# A nanobody against a RimI-like acetylase

The target is a ribosomal protein S18 acetylase RimI-like enzyme from Streptomycetaceae.

Target sequence: MEMRSRLEQANDNAAAFWLGQARVHGWEHIRSAGYTAVRCARDAADAHRVVITRPYGEAGELVAELTELFRTWGTVQLCLEDPYGGLDLARFGREASLQMAVMAREPEDASGLGISDRTAAGLTVDEVRDDEDLAAVERAVVEGFPVAARQPWVRGELLPPGLLTLPGYRAWLGRVDGRPAGGCMTYDDGETVGVYWVATLPEHRSQGIARAAVAEALAAHPGRVTTLVATLLGEPLYRRLGFTEQGVTRWWR

Starting nanobody, numbered sequentially: QVQLQESGGGLVQAGGSLRLSCAASGTILEFDMIGWYRQAPGKQREWVAGIFLNGIANYADFVKGRFTISRDNAKNTVFLQMNSLKPEDTAVYYCNRRDPVDDDGDNPWGKGTQVTVSS

Folding the sequences together gives this model.
């Protein structure tokens, strides 16, 4: 029996993460052998999502298939994750990101990792247990990744009530002196725990929020392999938390 | 990596204006925030305003309406226009870069630029 690589586990976790959101939102989706695609049905502010989960043979054939899907779905905004680097969507008007690390963390003790000399004195992190705290995490994501079309924040548009009732979804909220400051989410697909939406509100940056939130999420999943895609600036944080690079990915928009 | 240089501080009368500059060398990524922070003697450093590559700006409540943050992407420079200055605005002003995952990363603080507002 052949084990999946950490890269493949990370890609599969991300695909499942988006499928769960598609079910909560009622979005159309496709699960293919080599990718998962999700049609966000809201206004143009939402990106249709594609996660490539396996190496492809002929990149040109896959590009043609995906381009026809985008035509059929009327795709305007796209986020396509290509961890194999062979797709060229530029000739179809799409723009590629810089490469980002796909990272994994082996099961290790996470105690004490969330505190540093820069941690705000009044910082607390709690697992989200209700819709109010979920909305606070949503705000941190929307304002922390400020896609212009998603501004201003509208409660429930990205992370609707009921999302955390689905198996595998958990979220953590960081507060400074009782005020929401940032957070993250995890998704357990039964094999790995993916970390997503690590975000800090603009007014609370440089206070140790993201580190504390991720560390609390790790401690809540003892003995588990965790995975994520790191922004270039976020990668040093994840290395300090014990993550190592398993591959790179390029996002197309 | 990215190096940031503050300038434009000085002595000004209450009610006056100053424009601070934060010149960056290196690449600023899409979701990075260039933020202005300030620290008065004996007080903790506090966030003042931030701006993203796409021009979206955020402000602390205590400066809302008096300060405007802007950027010139061609010059890789962020500005803080400070109007209606009060003696309470006296501080060393710093700029720094933070992304959405930002916590206590290895982005050291610069020397800052002194702003002194006389009554």
């Amino acid at each position: 029996m052949e084990m999946r690589s950490r890269l493949e586990q990370a890609n599969d976790n991300a695909a499942a993460f988006w499928l769960g959101q598609a079910r909560v939102h009622g979005w159309e989706h496709i699960r293919s052998a080599g990718y998962t695609a999700v049609r966000c049905a809201r206004d143009a502010a939402d990106a249709h999502r594609v996660v490539i989960t396996r190496p492809y043979g002929e990149a040109g054939e896959l590009v043609a298939e995906l381009t026809e899907l985008f035509r059929t779905w009327g795709t305007v905004q796209l986020c396509l994750e290509d961890p194999y680097g062979g797709l060229d969507l530029a000739r179809f008007g799409r723009e590629a990101s810089l490469q980002m690390a796909v990272m994994a963390r082996e099961p290790e003790d996470a105690s004490g990792l969330g505190i540093s000399d820069r941690t705000a004195a009044g910082l607390t992190v709690d697992e989200v247990r209700d819709d109010e705290d979920l909305a606070a995490v949503e705000r941190a994501v929307v304002e922390g990744f400020p896609v212009a079309a998603r501004q201003p924040w509208v409660r429930g548009e990205l992370l609707p009530p009921g999302l955390l009732t689905l198996p595998g979804y958990r979220a953590w909220l960081g507060r400074v002196d009782g005020r929401p400051a940032g957070g993250c989410m995890t998704y357990d697909d039964g094999e790995t725990v993916g970390v997503y939406w690590v975000a800090t509100l603009p007014e609370h940056r440089s206070q140790g929020i993201a580190r504390a939130a991720v560390a609390e999420a790790l401690a809540a999943h003892p003995g588990r392999v965790t995975t994520l895609v790191a922004t270039l600036l976020g990668e040093p944080l994840y290395r300090r938390l014990g993550f190592t690079e398993q591959g790179v990915t390029r996002w197309w928009r | 990596q990215v190096q940031l240089q503050e300038s434009g501080g000085g002595l000004v009368q209450a009610g006056g204006s100053l424009r601070l500059s934060c010149a960056a060398s290196g690449t600023i990524l899409e979701f990075d925030m260039i933020g202005w922070y300030r620290q008065a003697p004996g007080k903790q450093r506090e966030w003042v305003a931030g701006i993203f590559l796409n021009g979206i700006a955020n402000y602390a409540d205590f400066v809302k309406g008096r300060f405007t943050i802007s950027r010139d992407n061609a010059k890789n420079t962020v500005f803080l226009q400070m109007n209606s200055l009060k003696p309470e605005d006296t501080a060393v002003y710093y700029c720094n870069r933070r992304d959405p995952v930002d916590d206590d990363g290895d982005n050291p603080w610069g020397k800052g630029t002194q702003v002194t507002v006389s009554s």

None of these binders has been made or assayed, so every structure and binding effect is a prediction.

## CDR2 and the middle of CDR3

The first design combines F52->L and V101->T in the binder, and predicted affinity is far lower. In the starting design, our baseline, F52 lies against target P146, P202 and R205, while V101 touches target V198, G234 and Y238. The mutant has no reliable pose, and either mutation could be responsible.

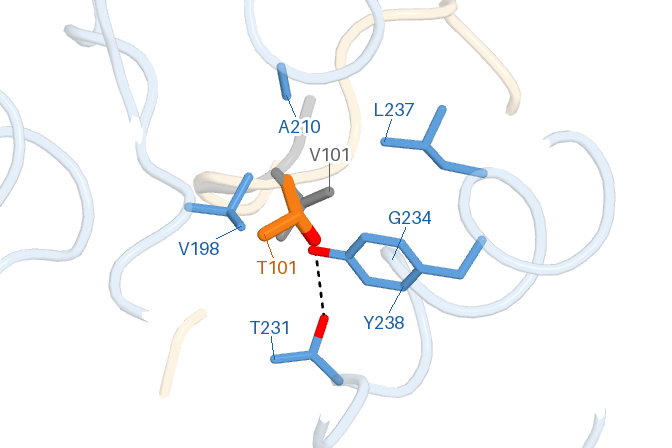
V101->T near target V198, G234 and Y238, with the old side chain gray, the new one orange and target residues blue. Throughout, dashed lines are the polar contacts of just the one model drawn; the description keeps to bonds found in a majority of the models.

F52->L alone is computed to be strongly unfavorable, again leaving no trustworthy pose. It is therefore enough to explain the previous result, and V101->T cannot be judged. Leucine is still hydrophobic, but probably cannot replace a flat ring spanning two target prolines and an arginine.

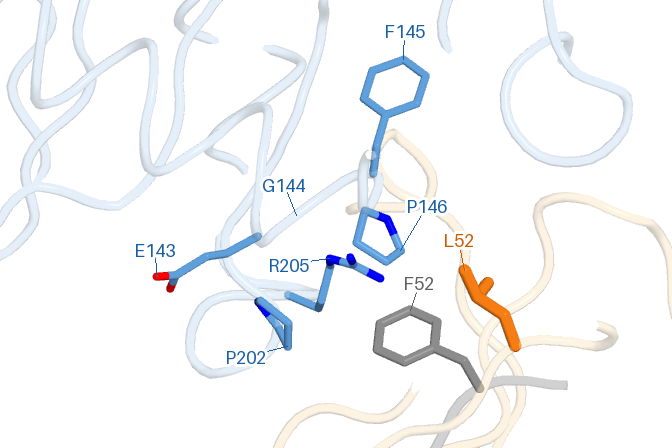
F52->L beside target P146, P202 and R205.

D99->G, in CDR3, is predicted to stabilize the complex. The aspartate hydrogen-bonds to target T231 and leans on L233. Glycine gives up both, but its backbone bonds to target R205, and binder D106 gains a hydrogen bond to target S206. Removing a charge beside a leucine may help, as may a more flexible backbone. This becomes the baseline.

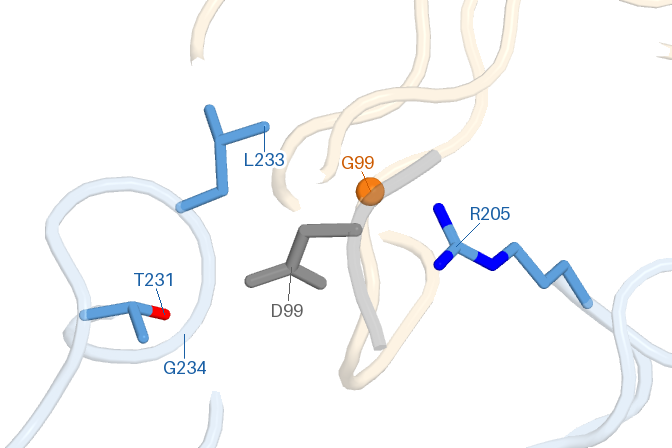
D99->G among target R205, T231 and L233.

With G99->V and D103->M, predicted affinity is much lower. In the baseline, G99 makes its backbone bond to target R205, and D103 forms a salt bridge with target R118. The mutant cannot be placed with confidence. A branched valine could restrict the loop and methionine cannot form a salt bridge, but the two effects are not separable.

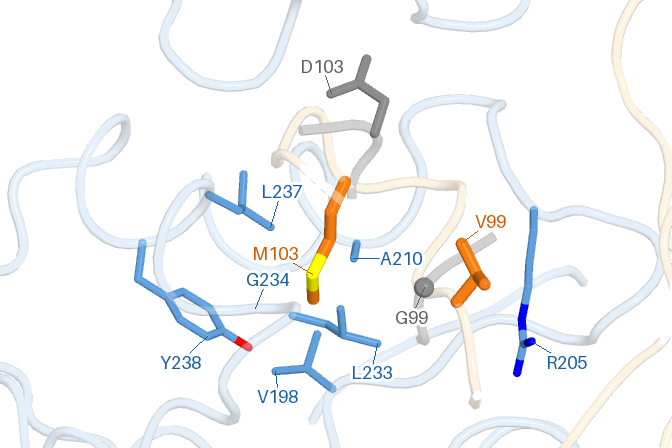
G99->V and D103->M, with target V198, R205, L233 and L237.

## CDR1 and the middle of CDR3

Pairing F31->L with D102->G is computed to be unfavorable. Binder F31, in CDR1, covers target F145, P146 and V147 and makes a backbone hydrogen bond to R205; leucine retains only F145. Position 102 just grazes the target before and after. The lost ring is the likelier cause, though this design does not isolate it.

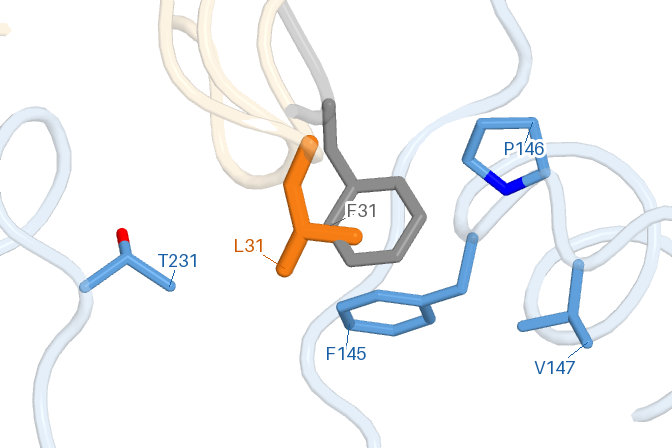
F31->L beside target F145, P146 and V147.

V101->S leaves predicted affinity about the same. Valine rests against target G234, L237 and Y238, whereas serine touches V198 and hydrogen-bonds to Y238. Binder P100 gains backbone bonding to target T200, and binder D106 swaps its bond with target S206 for a salt bridge with R240. Polar gains seem to balance lost hydrophobic contact, and the baseline stands.

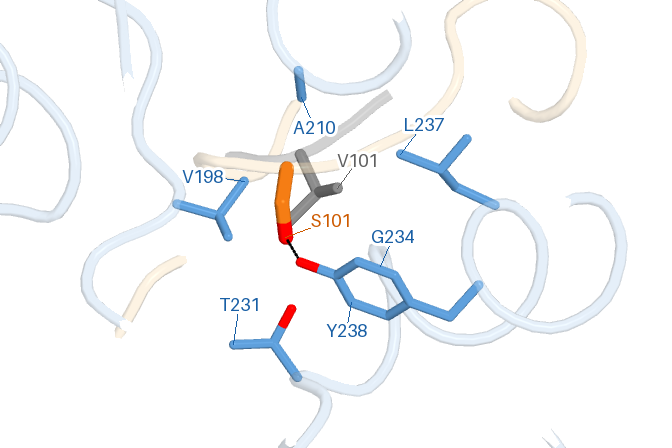
V101->S near target V198, L237 and Y238.

Predicted affinity is higher when L29->N accompanies V101->S. Binder position 29 leaves target L232 and L233 for target L98, which binder E30 and F31 now touch too. S101 hydrogen-bonds to target T231 as well as Y238, although some polar contacts elsewhere disappear. Since V101->S alone is neutral, L29->N appears to make the difference, perhaps by letting CDR1 resettle, and possibly with the serine's help. Both enter the baseline.

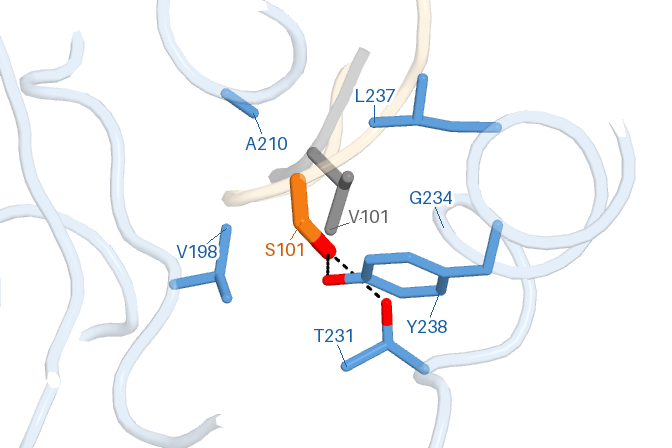
V101->S near target V198, T231 and Y238.

## The target's arginines and the CDR3 residues facing them

N54->I with D103->E makes little difference to predicted affinity. In CDR2, isoleucine turns a glancing contact with target A148 into a fuller one. Binder D103 now pairs with target R211 and R240, and glutamate preserves those salt bridges, suggesting that charge matters more than length here. Neither mutation is kept.

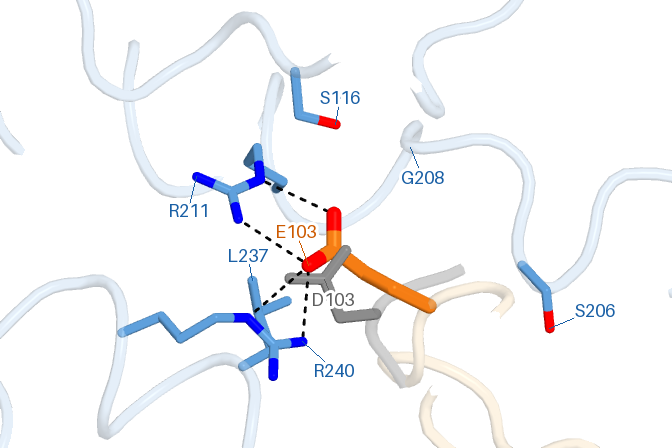
D103->E with target R211, L237 and R240.

R97->W plus D104->T is predicted to destabilize the complex greatly. Binder position 97 touches target L233 as either arginine or tryptophan, so the larger ring finds no new partner. Binder D104 hydrogen-bonds to the backbone of target S206, Q207 and G208; threonine loses this network, instead touching R240 and bonding through its backbone to R118. Either mutation could carry the cost.

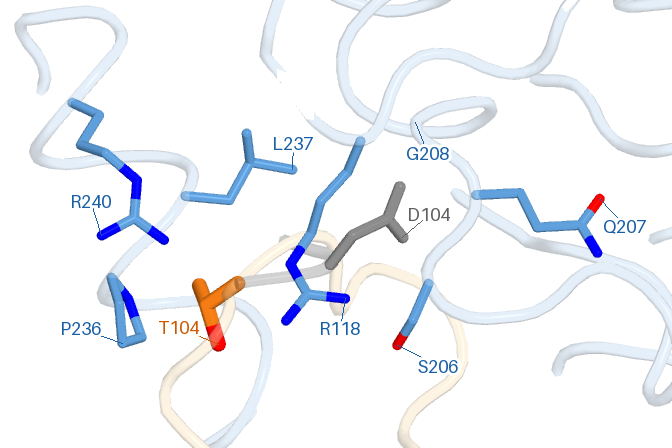
D104->T near target R118, S206, Q207, G208 and R240.

## Around target F145 and L233

For P100->S, predicted affinity is essentially unchanged. The binder's proline sits against target F145, with its backbone bonded to T200. Serine keeps a backbone bond to T200, touches A199, and hydrogen-bonds to R205 and the backbone of G144, F145 and T200. These bonds may only repay the loss of proline's rigidity and the cost of displacing water. Proline stays.

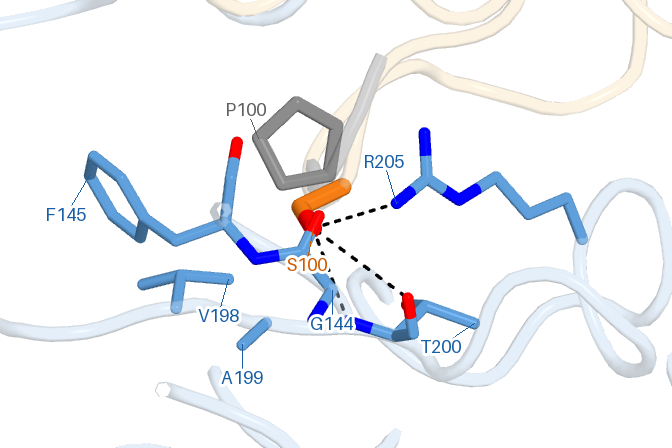
P100->S among target G144, F145, T200 and R205.

F31->I is computed to be highly unfavorable. In this baseline, the binder's ring nestles among target L98, F145, T231 and W251, and isoleucine reaches only T231. Binder E30 also loses target L98, and S101 its bond to target T231. Together with the leucine result, this suggests that the site needs a broad aromatic side chain.

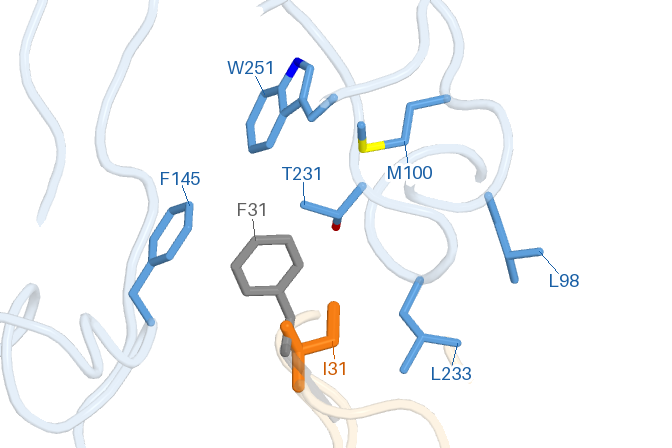
F31->I among target L98, F145, T231 and W251.

Predicted affinity is far lower with R97->F and D103->S. Phenylalanine touches target L233, as the binder's arginine does. Serine loses the salt bridges to target R211 and R240 and only skims the surface. The missing charge is a plausible cause, but both designs with an aromatic residue at binder position 97 fare badly, so that change may contribute.

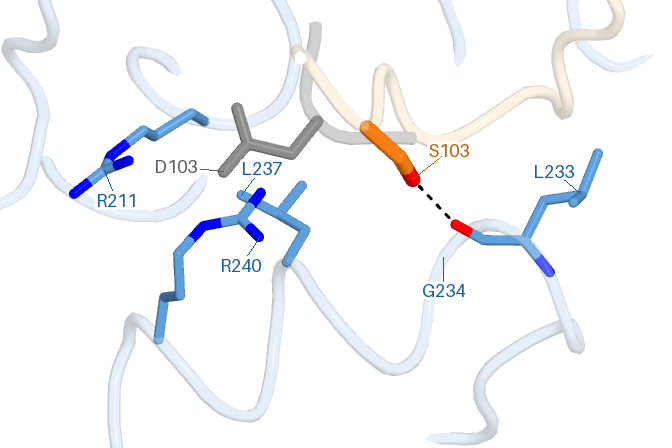
D103->S near target R211, L237 and R240.

## Around target P202 and R205

The combination of F52->D and N107->E is predicted to destabilize the complex severely. Aspartate keeps contact with target P146 but loses P202 and R205, forming no salt bridge with that arginine. Binder E107 moves closer to target L233 than the asparagine does. Its share is unknown, but the result fits the earlier sign that position 52 needs its ring.

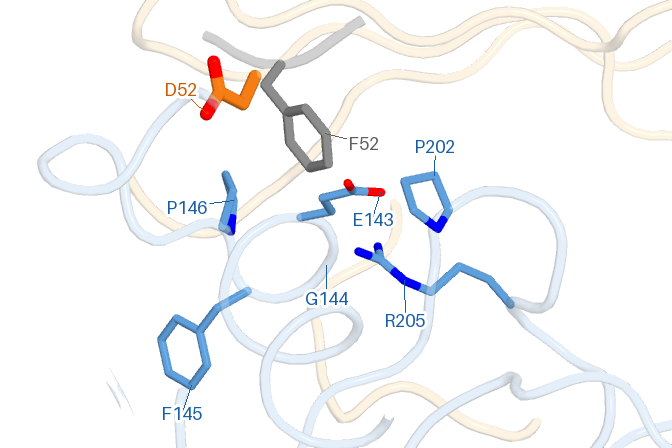
F52->D beside target P146, P202 and R205.

P100->K gives a much lower predicted affinity. Proline's contacts with target F145 and T200 have no counterpart to inspect, because the mutant's pose is unreliable. As serine is tolerated, the problem is probably lysine's length, or its positive charge near target R205.

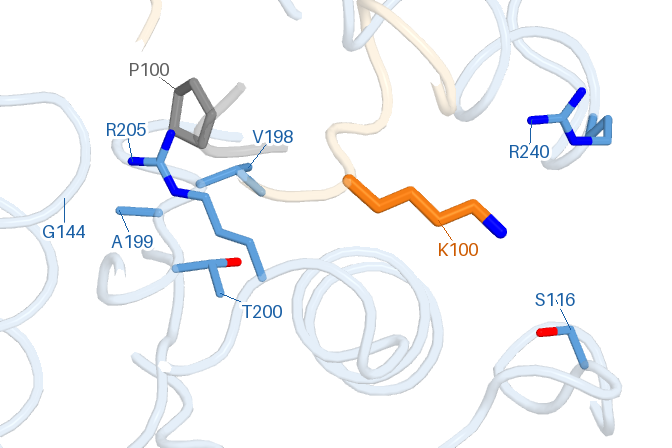
P100->K laid onto the baseline's pose, near target G144, T200 and R205.

R98->S with D104->T is computed to be favorable and becomes the baseline. Binder S98 keeps the backbone bond to target R205 but gives up the arginine's contacts with S206. T104 touches target R118 and Q207 without the aspartate's hydrogen bonds. Meanwhile binder F31 and P100 gain contacts with target R205, and S101 settles against target Y238.

Removing a positive charge beside target R205 may help, though neither mutation is tried alone. D104->T is evidently tolerable in this setting, which casts more suspicion on R97->W in the earlier pairing.

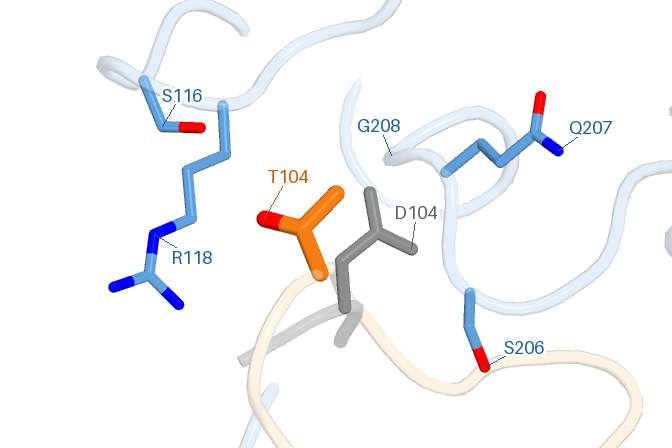
D104->T near target R118, S206 and Q207.

## The whole interface

The best design carries L29->N, R98->S, D99->G, V101->S and D104->T. Its modelled interface is confident, and its predicted affinity is far higher than at the start.

Final sequence: QVQLQESGGGLVQAGGSLRLSCAASGTINEFDMIGWYRQAPGKQREWVAGIFLNGIANYADFVKGRFTISRDNAKNTVFLQMNSLKPEDTAVYYCNRSGPSDDTGDNPWGKGTQVTVSS

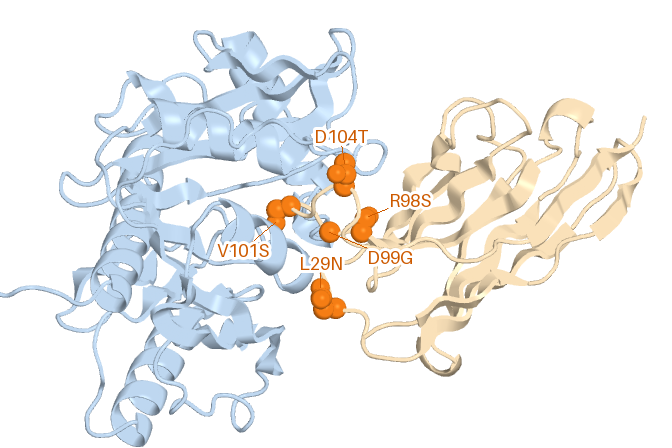
The final complex, with the target pale blue, the binder pale orange and side chains that differ from the start as orange spheres.

The predictions favor aromatic rings at two binder positions: F31, among target L98, F145, T231 and W251, and F52, across target P146, P202 and R205. They also favor small residues in CDR3, with serine at 98, glycine at 99, proline or serine at 100, and serine or valine at 101. These let the loop's backbone bond to target T200 and R205. Binder position 103 appears to want an acid facing target R211 and R240, and asparagine at 29 suits the arrangement of CDR1 against target L98.

The predictions argue against replacing either ring with a smaller side chain, or putting lysine at binder position 100. With less certainty, because these mutations come only in pairs, they also disfavor valine at 99, an aromatic residue at 97 and a neutral one at 103.